The starting design is a nanobody modelled against a RelE/StbE family mRNA interferase, the toxin of a type II toxin-antitoxin system from Acidobacteriota. Its CDR1 and CDR2 loops rest on the target's helices, while CDR3 runs along an N-terminal strand.

Target sequence: MKRIRWAAAAADDLEAIHDYLQKHYPASTKSTIHRLYDAARSLRRMPYRGRTGVTEGTRELVLAPLPYIIVYAVEQDVIHVFRVLHAAQDWQ

Starting nanobody: QVQLQESGGGLVQPGGSLRLSCAASGRTSSLDFMGWFRQAPGKGREFVASILVIDDSTDYTDSVKGRFTISRDNAKNTMYLQMNNLKPEDTATYYCARSDAGYEFEEPSDITHWGQGTQVTVSS

Computed backbone of the complex, before any changes:
Amino acid sequence: MKRIRWAAAAADDLEAIHDYLQKHYPASTKSTIHRLYDAARSLRRMPYRGRTGVTEGTRELVLAPLPYIIVYAVEQDVIHVFRVLHAAQDWQ
Amino acid sequence: QVQLQESGGGLVQPGGSLRLSCAASGRTSSLDFMGWFRQAPGKGREFVASILVIDDSTDYTDSVKGRFTISRDNAKNTMYLQMNNLKPEDTATYYCARSDAGYEFEEPSDITHWGQGTQVTVSS
């Protein structure tokens, strides 16, 4: 089973999602965040469940019906989570 | 800078209870883990319990499930370990620990900040 590491940007993304959900959908915030976190951790067992990403060397875990995408890479011993993005957001 | 201060250790009889506290100072991120490791004499530090700050989800080593409860008081930035039905094998130095966002909380190498330790002794 591989280890997982979150880039600072990915941690910031998840915190921003939490804050948004708390403001607009407070009753579902905790459960949604738990599902996002669990989905990322599932990559430790199933590193290739995400599709090939736009950037070479990356993969994307699409979390339908939740509107989120986890952008990550698989290395020998480590899953690196780079971003947690809202599916409707512009990417730059 | 994060600093961790434990308290609440002591000598207790088998079947007794103790409540450990860990006061944290400094910035805490929602993706941080906080929790406890313990070290019996002659052994390495082993995982006891963890809590993820963002959703308060918890995890426990098998030998303490049902007996120990980890919790947080977000307003005081303080974490607690309620230890019930203590057994002689629970005797150890207990360390408050924190892993920063991006790390896990399963092995000592995951830990970015350690407390000084508090002794728990369970003896007749």

Residues are numbered sequentially along each chain, not by an antibody scheme. All structures and binding changes here are computational predictions, unconfirmed by measurement.

The binder's Leu31, Phe33, Leu52 and Ile54 cover a hydrophobic patch that includes the target's Leu14, Ile33 and Tyr37. Binder Asp55 hydrogen-bonds to target His34, and binder Asp56 pairs with target Lys30. In CDR3, Gly102 makes a backbone hydrogen bond with target Trp6, while Glu104, Glu106 and Asp110 form salt bridges among the target's Arg3, Arg41 and Arg44. Each mutant is built on the best design so far, initially this one, and every replacement is in the binder.

Swap in p.Asp59Arg and the nanobody is predicted to bind much like the starting design. The aspartate has no lasting contact, and the arginine brings a like charge near target Arg41. Elsewhere, binder Asp55 settles against target His34, but binder Glu104 loses its salt bridge to target Arg3. The replacement is set aside.

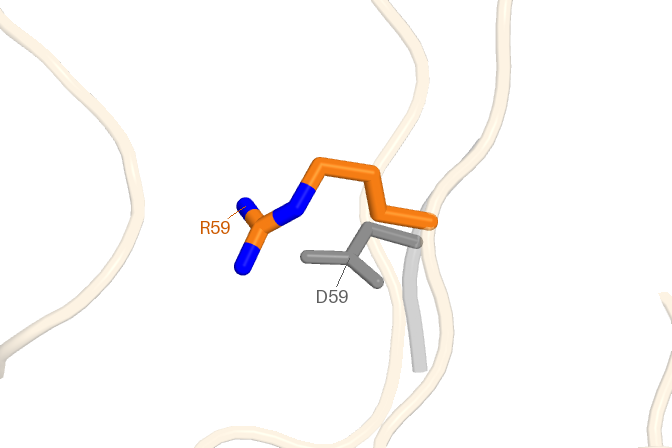
The p.Asp59Arg site, with old side chains gray, new ones orange and target residues blue in all close-ups, though none is near enough to draw here. These views use one predicted model apiece and draw its polar contacts as dashes; the description keeps to bonds found in a majority of the models.

Carrying p.Gly102Ser and p.Glu107Thr, the modelled complex appears less stable than the starting one. Gly102 normally bonds to the backbone of target Trp6, and Glu107 only grazes target Arg3. The mutant cannot be placed reliably. A side chain at 102 may crowd the strand, but either replacement could be responsible.

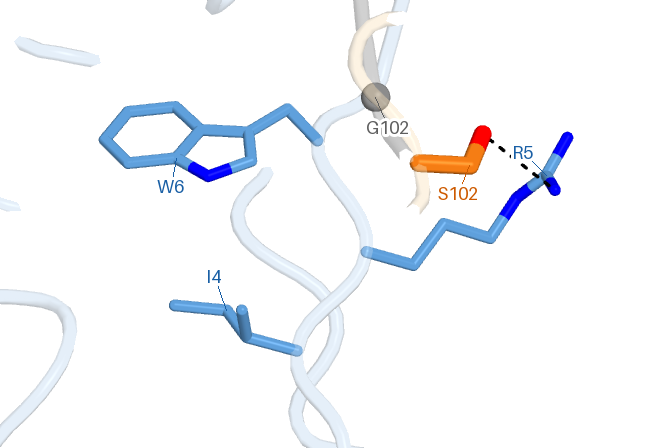
The p.Gly102Ser replacement beside target Ile4, Arg5 and Trp6.

The binder bearing p.Leu31Thr and p.Glu104Gln falls far below the starting design in the prediction, with no dependable pose. Threonine offers less nonpolar surface to the target's Trp6, Ala11, Leu14 and Tyr37, and glutamine cannot form salt bridges with its Arg3 and Arg44. The two effects cannot be separated.

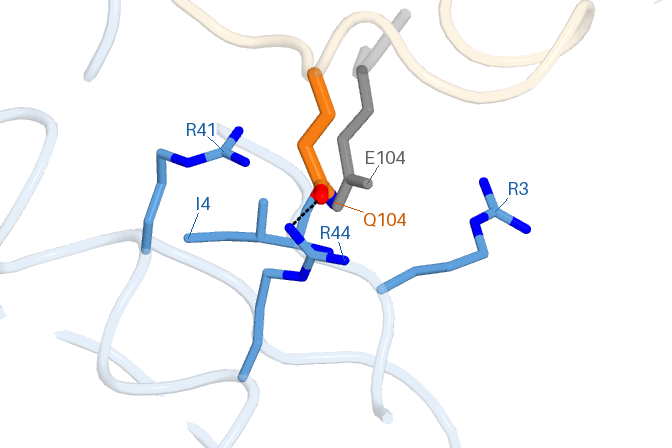
The p.Glu104Gln replacement with target Arg3, Ile4, Arg41 and Arg44.

If the binder acquires p.Asp59Arg and p.Glu104Leu, the complex is expected to be more stable. Leu104 gives up the glutamate's salt bridges and backbone hydrogen bond to lie against target Ile4, Tyr37 and Arg41. Binder Arg59 also leans on Arg41, despite their like charges.

The pose shifts: binder Leu31 leaves target Trp6 and Ala11 and stops packing against Tyr37, moving toward Glu15 and His18, and binder Ser30 gains a hydrogen bond to that histidine. Since Arg59 alone changes little, the gain probably needs the leucine, alone or in partnership. This mutant becomes the best design so far.

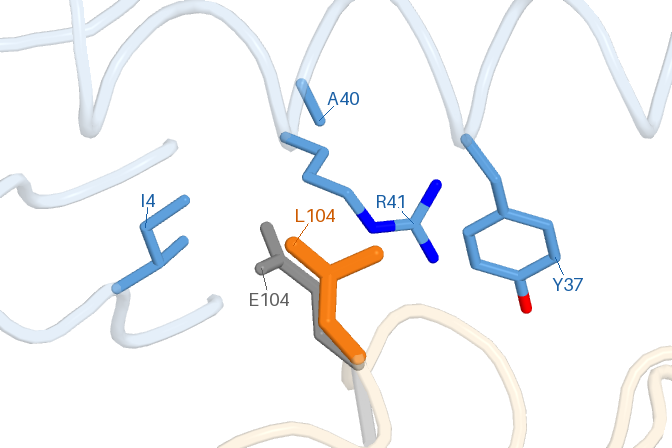
The p.Glu104Leu replacement with target Ile4, Tyr37, Ala40 and Arg41, the old binder laid onto the new pose.

Swap in p.Ser30Asn and computed binding stays about level with the best design so far. Asparagine keeps the hydrogen bond to target His18 and adds some packing there, while binder Ala101 slips off target Glu15. These changes may cancel, and serine stays.

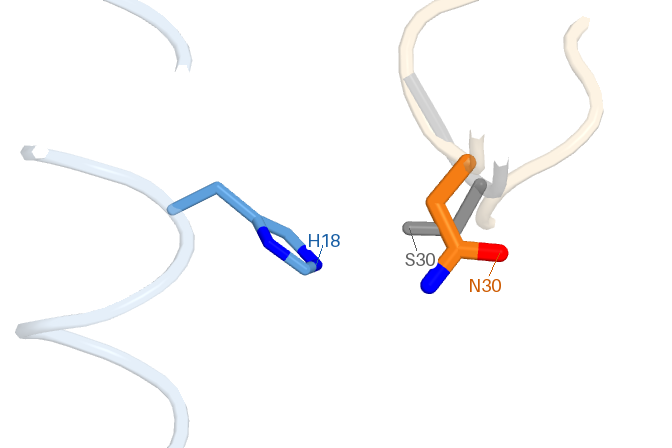
The p.Ser30Asn replacement next to target His18.

With p.Leu31Lys and p.Gly102Phe, the predicted complex appears much less stable, and its arrangement is uncertain. Leu31 sits among target Leu14, Glu15, His18 and Ile33, where a lysine's charge could be partly buried. Gly102 bonds through its backbone to target Trp6 and Tyr37, probably leaving little room for a ring. Neither replacement is kept.

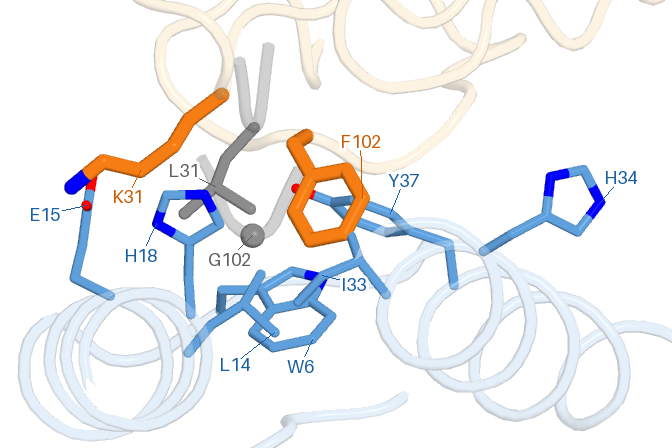
The p.Leu31Lys and p.Gly102Phe mutant laid onto the earlier pose, with target Trp6, Leu14, His18, Ile33 and Tyr37.

The binder bearing p.Tyr103Phe and p.Ser109Gly is computed to perform like the best design so far. Tyr103 rests on target Trp6, whereas phenylalanine only brushes Arg5, Trp6 and Tyr37. Position 109 stays peripheral, skimming target Arg3 before and Arg5 after, and binder Ala101 again leaves target Glu15. Both replacements seem tolerated, but neither is adopted.

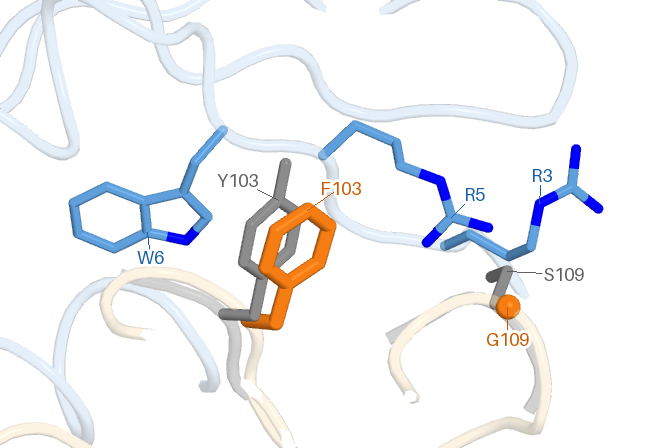
The p.Tyr103Phe and p.Ser109Gly replacements near target Arg3, Arg5 and Trp6.

Should the binder acquire p.Leu104Asp, the complex is predicted to be far less stable, with no trustworthy pose. The leucine's nonpolar contact with target Ile4, Tyr37 and Arg41 has no counterpart in aspartate. Charge is unlikely to be the whole explanation, since glutamate fits here in the starting design. The shorter acid may pay the cost of burial without reaching the arginines well. Leucine stays.

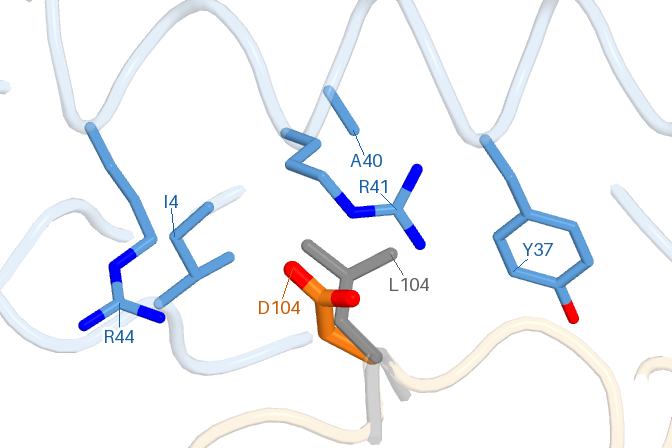
The p.Leu104Asp mutant laid onto the earlier pose, with target Ile4, Tyr37, Arg41 and Arg44.

Swap in p.Asp55Asn and the nanobody ends up a weaker binder in the model. The hydrogen bond to target His34 survives, but the contact with target Lys30 goes. The side chains are nearly the same size, which suggests that the negative charge near the lysine matters. Aspartate is retained.

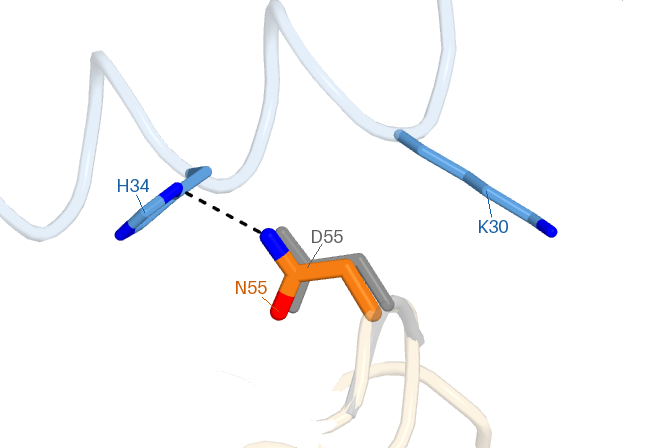
The p.Asp55Asn replacement with target Lys30 and His34.

Carrying p.Ile54Val and p.Arg59Gly, the computed complex appears much less stable and has no well-defined pose. Valine shortens a side chain that fits against target Lys30 and Ile33, while glycine removes the one lying on target Arg41. Either loss could matter, and the pair is discarded.

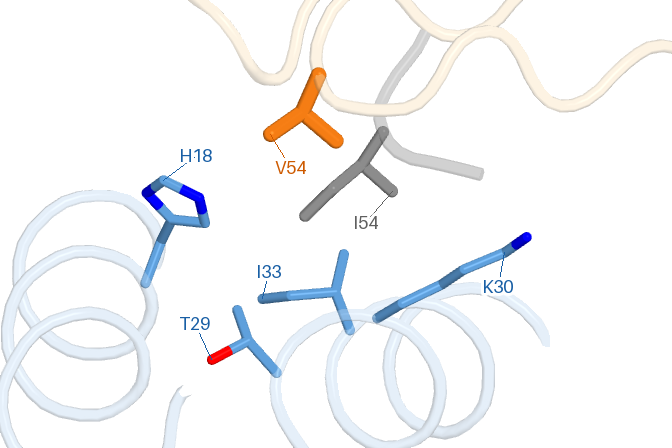
The p.Ile54Val replacement with target His18, Thr29, Lys30 and Ile33.

The binder bearing p.Ala101Phe and p.Leu104Trp is predicted to do far worse than the best design so far. Ala101 touches target Glu15, and Leu104 nestles against target Ile4, Tyr37 and Arg41. Large rings may overfill these sites, though without a reliable pose that remains a guess. Both are dropped.

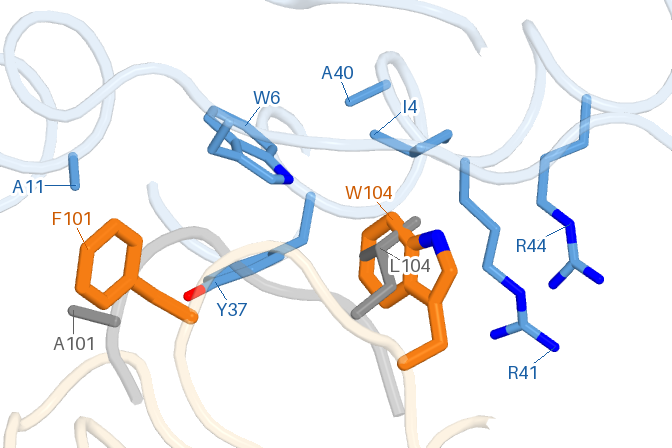
The p.Ala101Phe and p.Leu104Trp replacements with target Ile4, Trp6, Ala11, Tyr37 and Arg41.

Assuming the binder acquires p.Ser57Thr and p.Glu106Ile, the modelled complex will be far less stable, with no clear binding mode. Ser57 hydrogen-bonds to target His34, as threonine could in principle. Isoleucine, however, cannot reproduce the salt bridges from Glu106 to target Arg41 and Arg44, making it the likelier but unproven cause. Neither is carried forward.

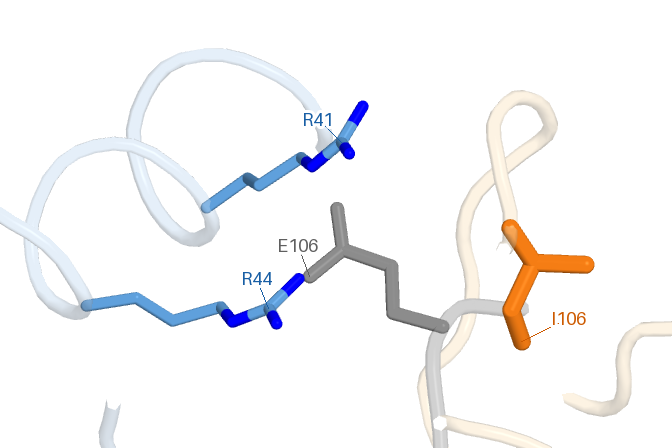
The p.Glu106Ile replacement facing target Arg41 and Arg44.

Swap in p.Ser30Glu and the nanobody becomes a stronger predicted binder. The serine's hydrogen bond to target His18 gives way to glancing contacts with His18 and Gln22, so the contacts do not explain the gain. A favorable charge near the histidine is one possibility. This is now the best design so far.

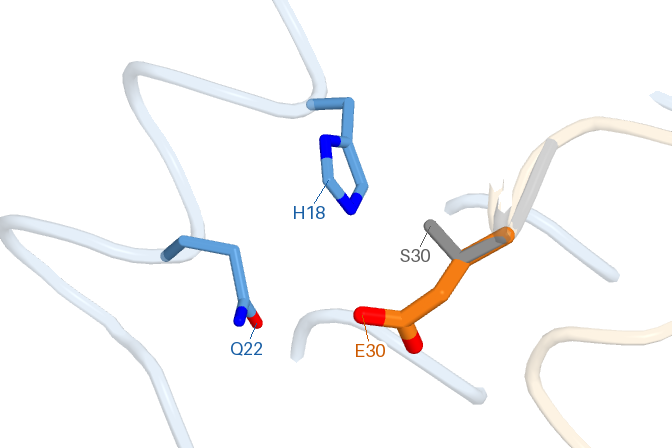
The p.Ser30Glu replacement near target His18 and Gln22.

Carrying p.Arg59Asp, which restores the original residue, the complex appears less stable in the prediction. An acid might seem the natural partner for target Arg41, yet it makes no lasting contact. Arginines can stack despite their charges, and in the shifted pose that packing seems to outweigh the repulsion. Arg59 stays.

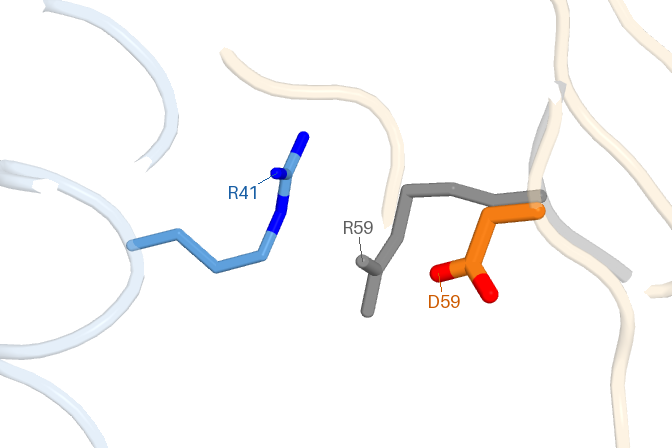
The p.Arg59Asp replacement beside target Arg41.

The binder bearing p.Ile54Tyr and p.Leu104Trp badly underperforms the best design so far in the calculation, and cannot be positioned with confidence. Both enlarge aliphatic side chains, one against target Lys30 and Ile33, the other against target Ile4, Tyr37 and Arg41. Tryptophan at 104 again comes under suspicion, but is not tested alone. The pair is set aside.

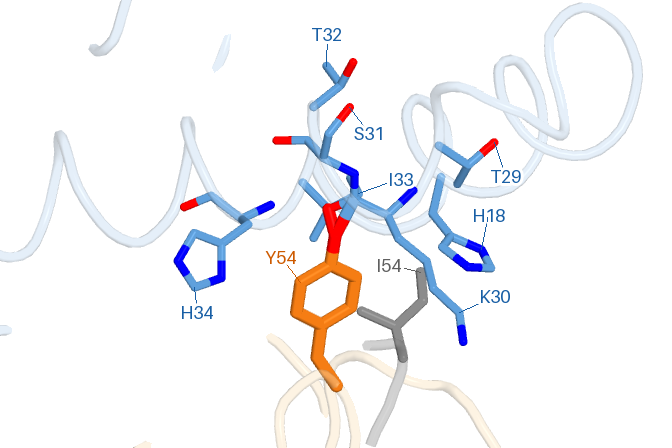
The p.Ile54Tyr replacement with target His18, Thr29, Lys30, Ile33 and His34.

If the binder acquires p.Ala101Pro and p.Phe105Ala, the complex is expected to be far more stable. Proline, like the alanine, only skims target Ala11, Leu14, Glu15 and Tyr37, and position 105 has no persistent contact either way. The changes occur nearby: binder Tyr103 gains packing against target Arg5 and Trp6 and a hydrogen bond to the Trp6 backbone, while binder Glu106 loses packing but keeps its salt bridges.

Proline may stiffen CDR3, or removing the phenyl ring may let the loop settle, so neither takes sole credit. Both join the best design so far.

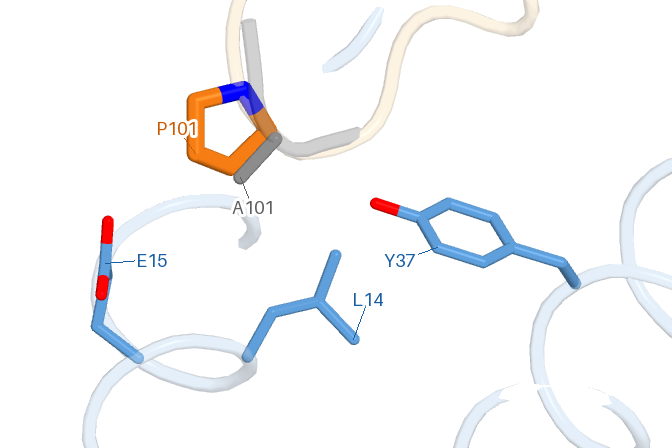
The p.Ala101Pro replacement near target Leu14, Glu15 and Tyr37.

Swap in p.Glu30Pro and p.Leu52Ile and predicted binding becomes much weaker, with no convincing pose. In the best design so far, Glu30 now rests on target His18 and hydrogen-bonds to it, a bond that proline's side chain cannot make. Isoleucine's branching may also disturb the fit of Leu52 against target Tyr37. Neither is kept.

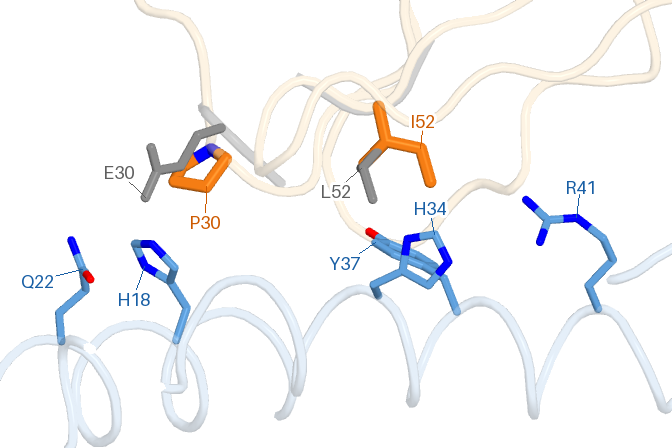
The p.Glu30Pro and p.Leu52Ile mutant laid onto the earlier pose, with target His18, Gln22, His34 and Tyr37.

The best design overall carries p.Ser30Glu, p.Asp59Arg, p.Ala101Pro, p.Glu104Leu and p.Phe105Ala. It has a confidently modelled interface and is predicted to bind far better than the start.

Final nanobody: QVQLQESGGGLVQPGGSLRLSCAASGRTSELDFMGWFRQAPGKGREFVASILVIDDSTRYTDSVKGRFTISRDNAKNTMYLQMNNLKPEDTATYYCARSDPGYLAEEPSDITHWGQGTQVTVSS

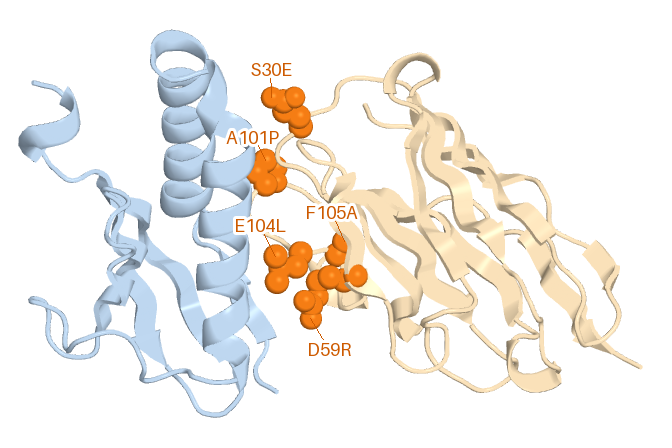
The final complex, with the target pale blue, the binder pale orange and side chains that differ from the start as orange spheres.

For this target, the predictions favor a hydrophobic center of moderately sized side chains: binder Leu31 and Ile54 around target Leu14 and Ile33, and binder Phe33, Leu52 and Leu104 against target Tyr37. Along the strand at target Arg5 and Trp6, they favor glycine at binder position 102 and an aromatic ring at 103, with Pro101 and Ala105 as a pair.

At the rim, they favor binder Glu30 by target His18, Asp55 by target Lys30 and His34, a small hydrogen-bonding Ser57 by that same histidine, and Glu106 by target Arg41 and Arg44. Opposite charge is not always preferred, since binder Arg59 does better than aspartate beside target Arg41 once Leu104 is present.

The clearest things to avoid are aspartate at binder position 104 and loss of the charge at 55. On the weaker evidence of paired replacements, the predictions also disfavor polar residues at 31, a side chain at 102, resizing 54, bulky rings at 101 or 104, proline at 30 and removal of the acid at 106.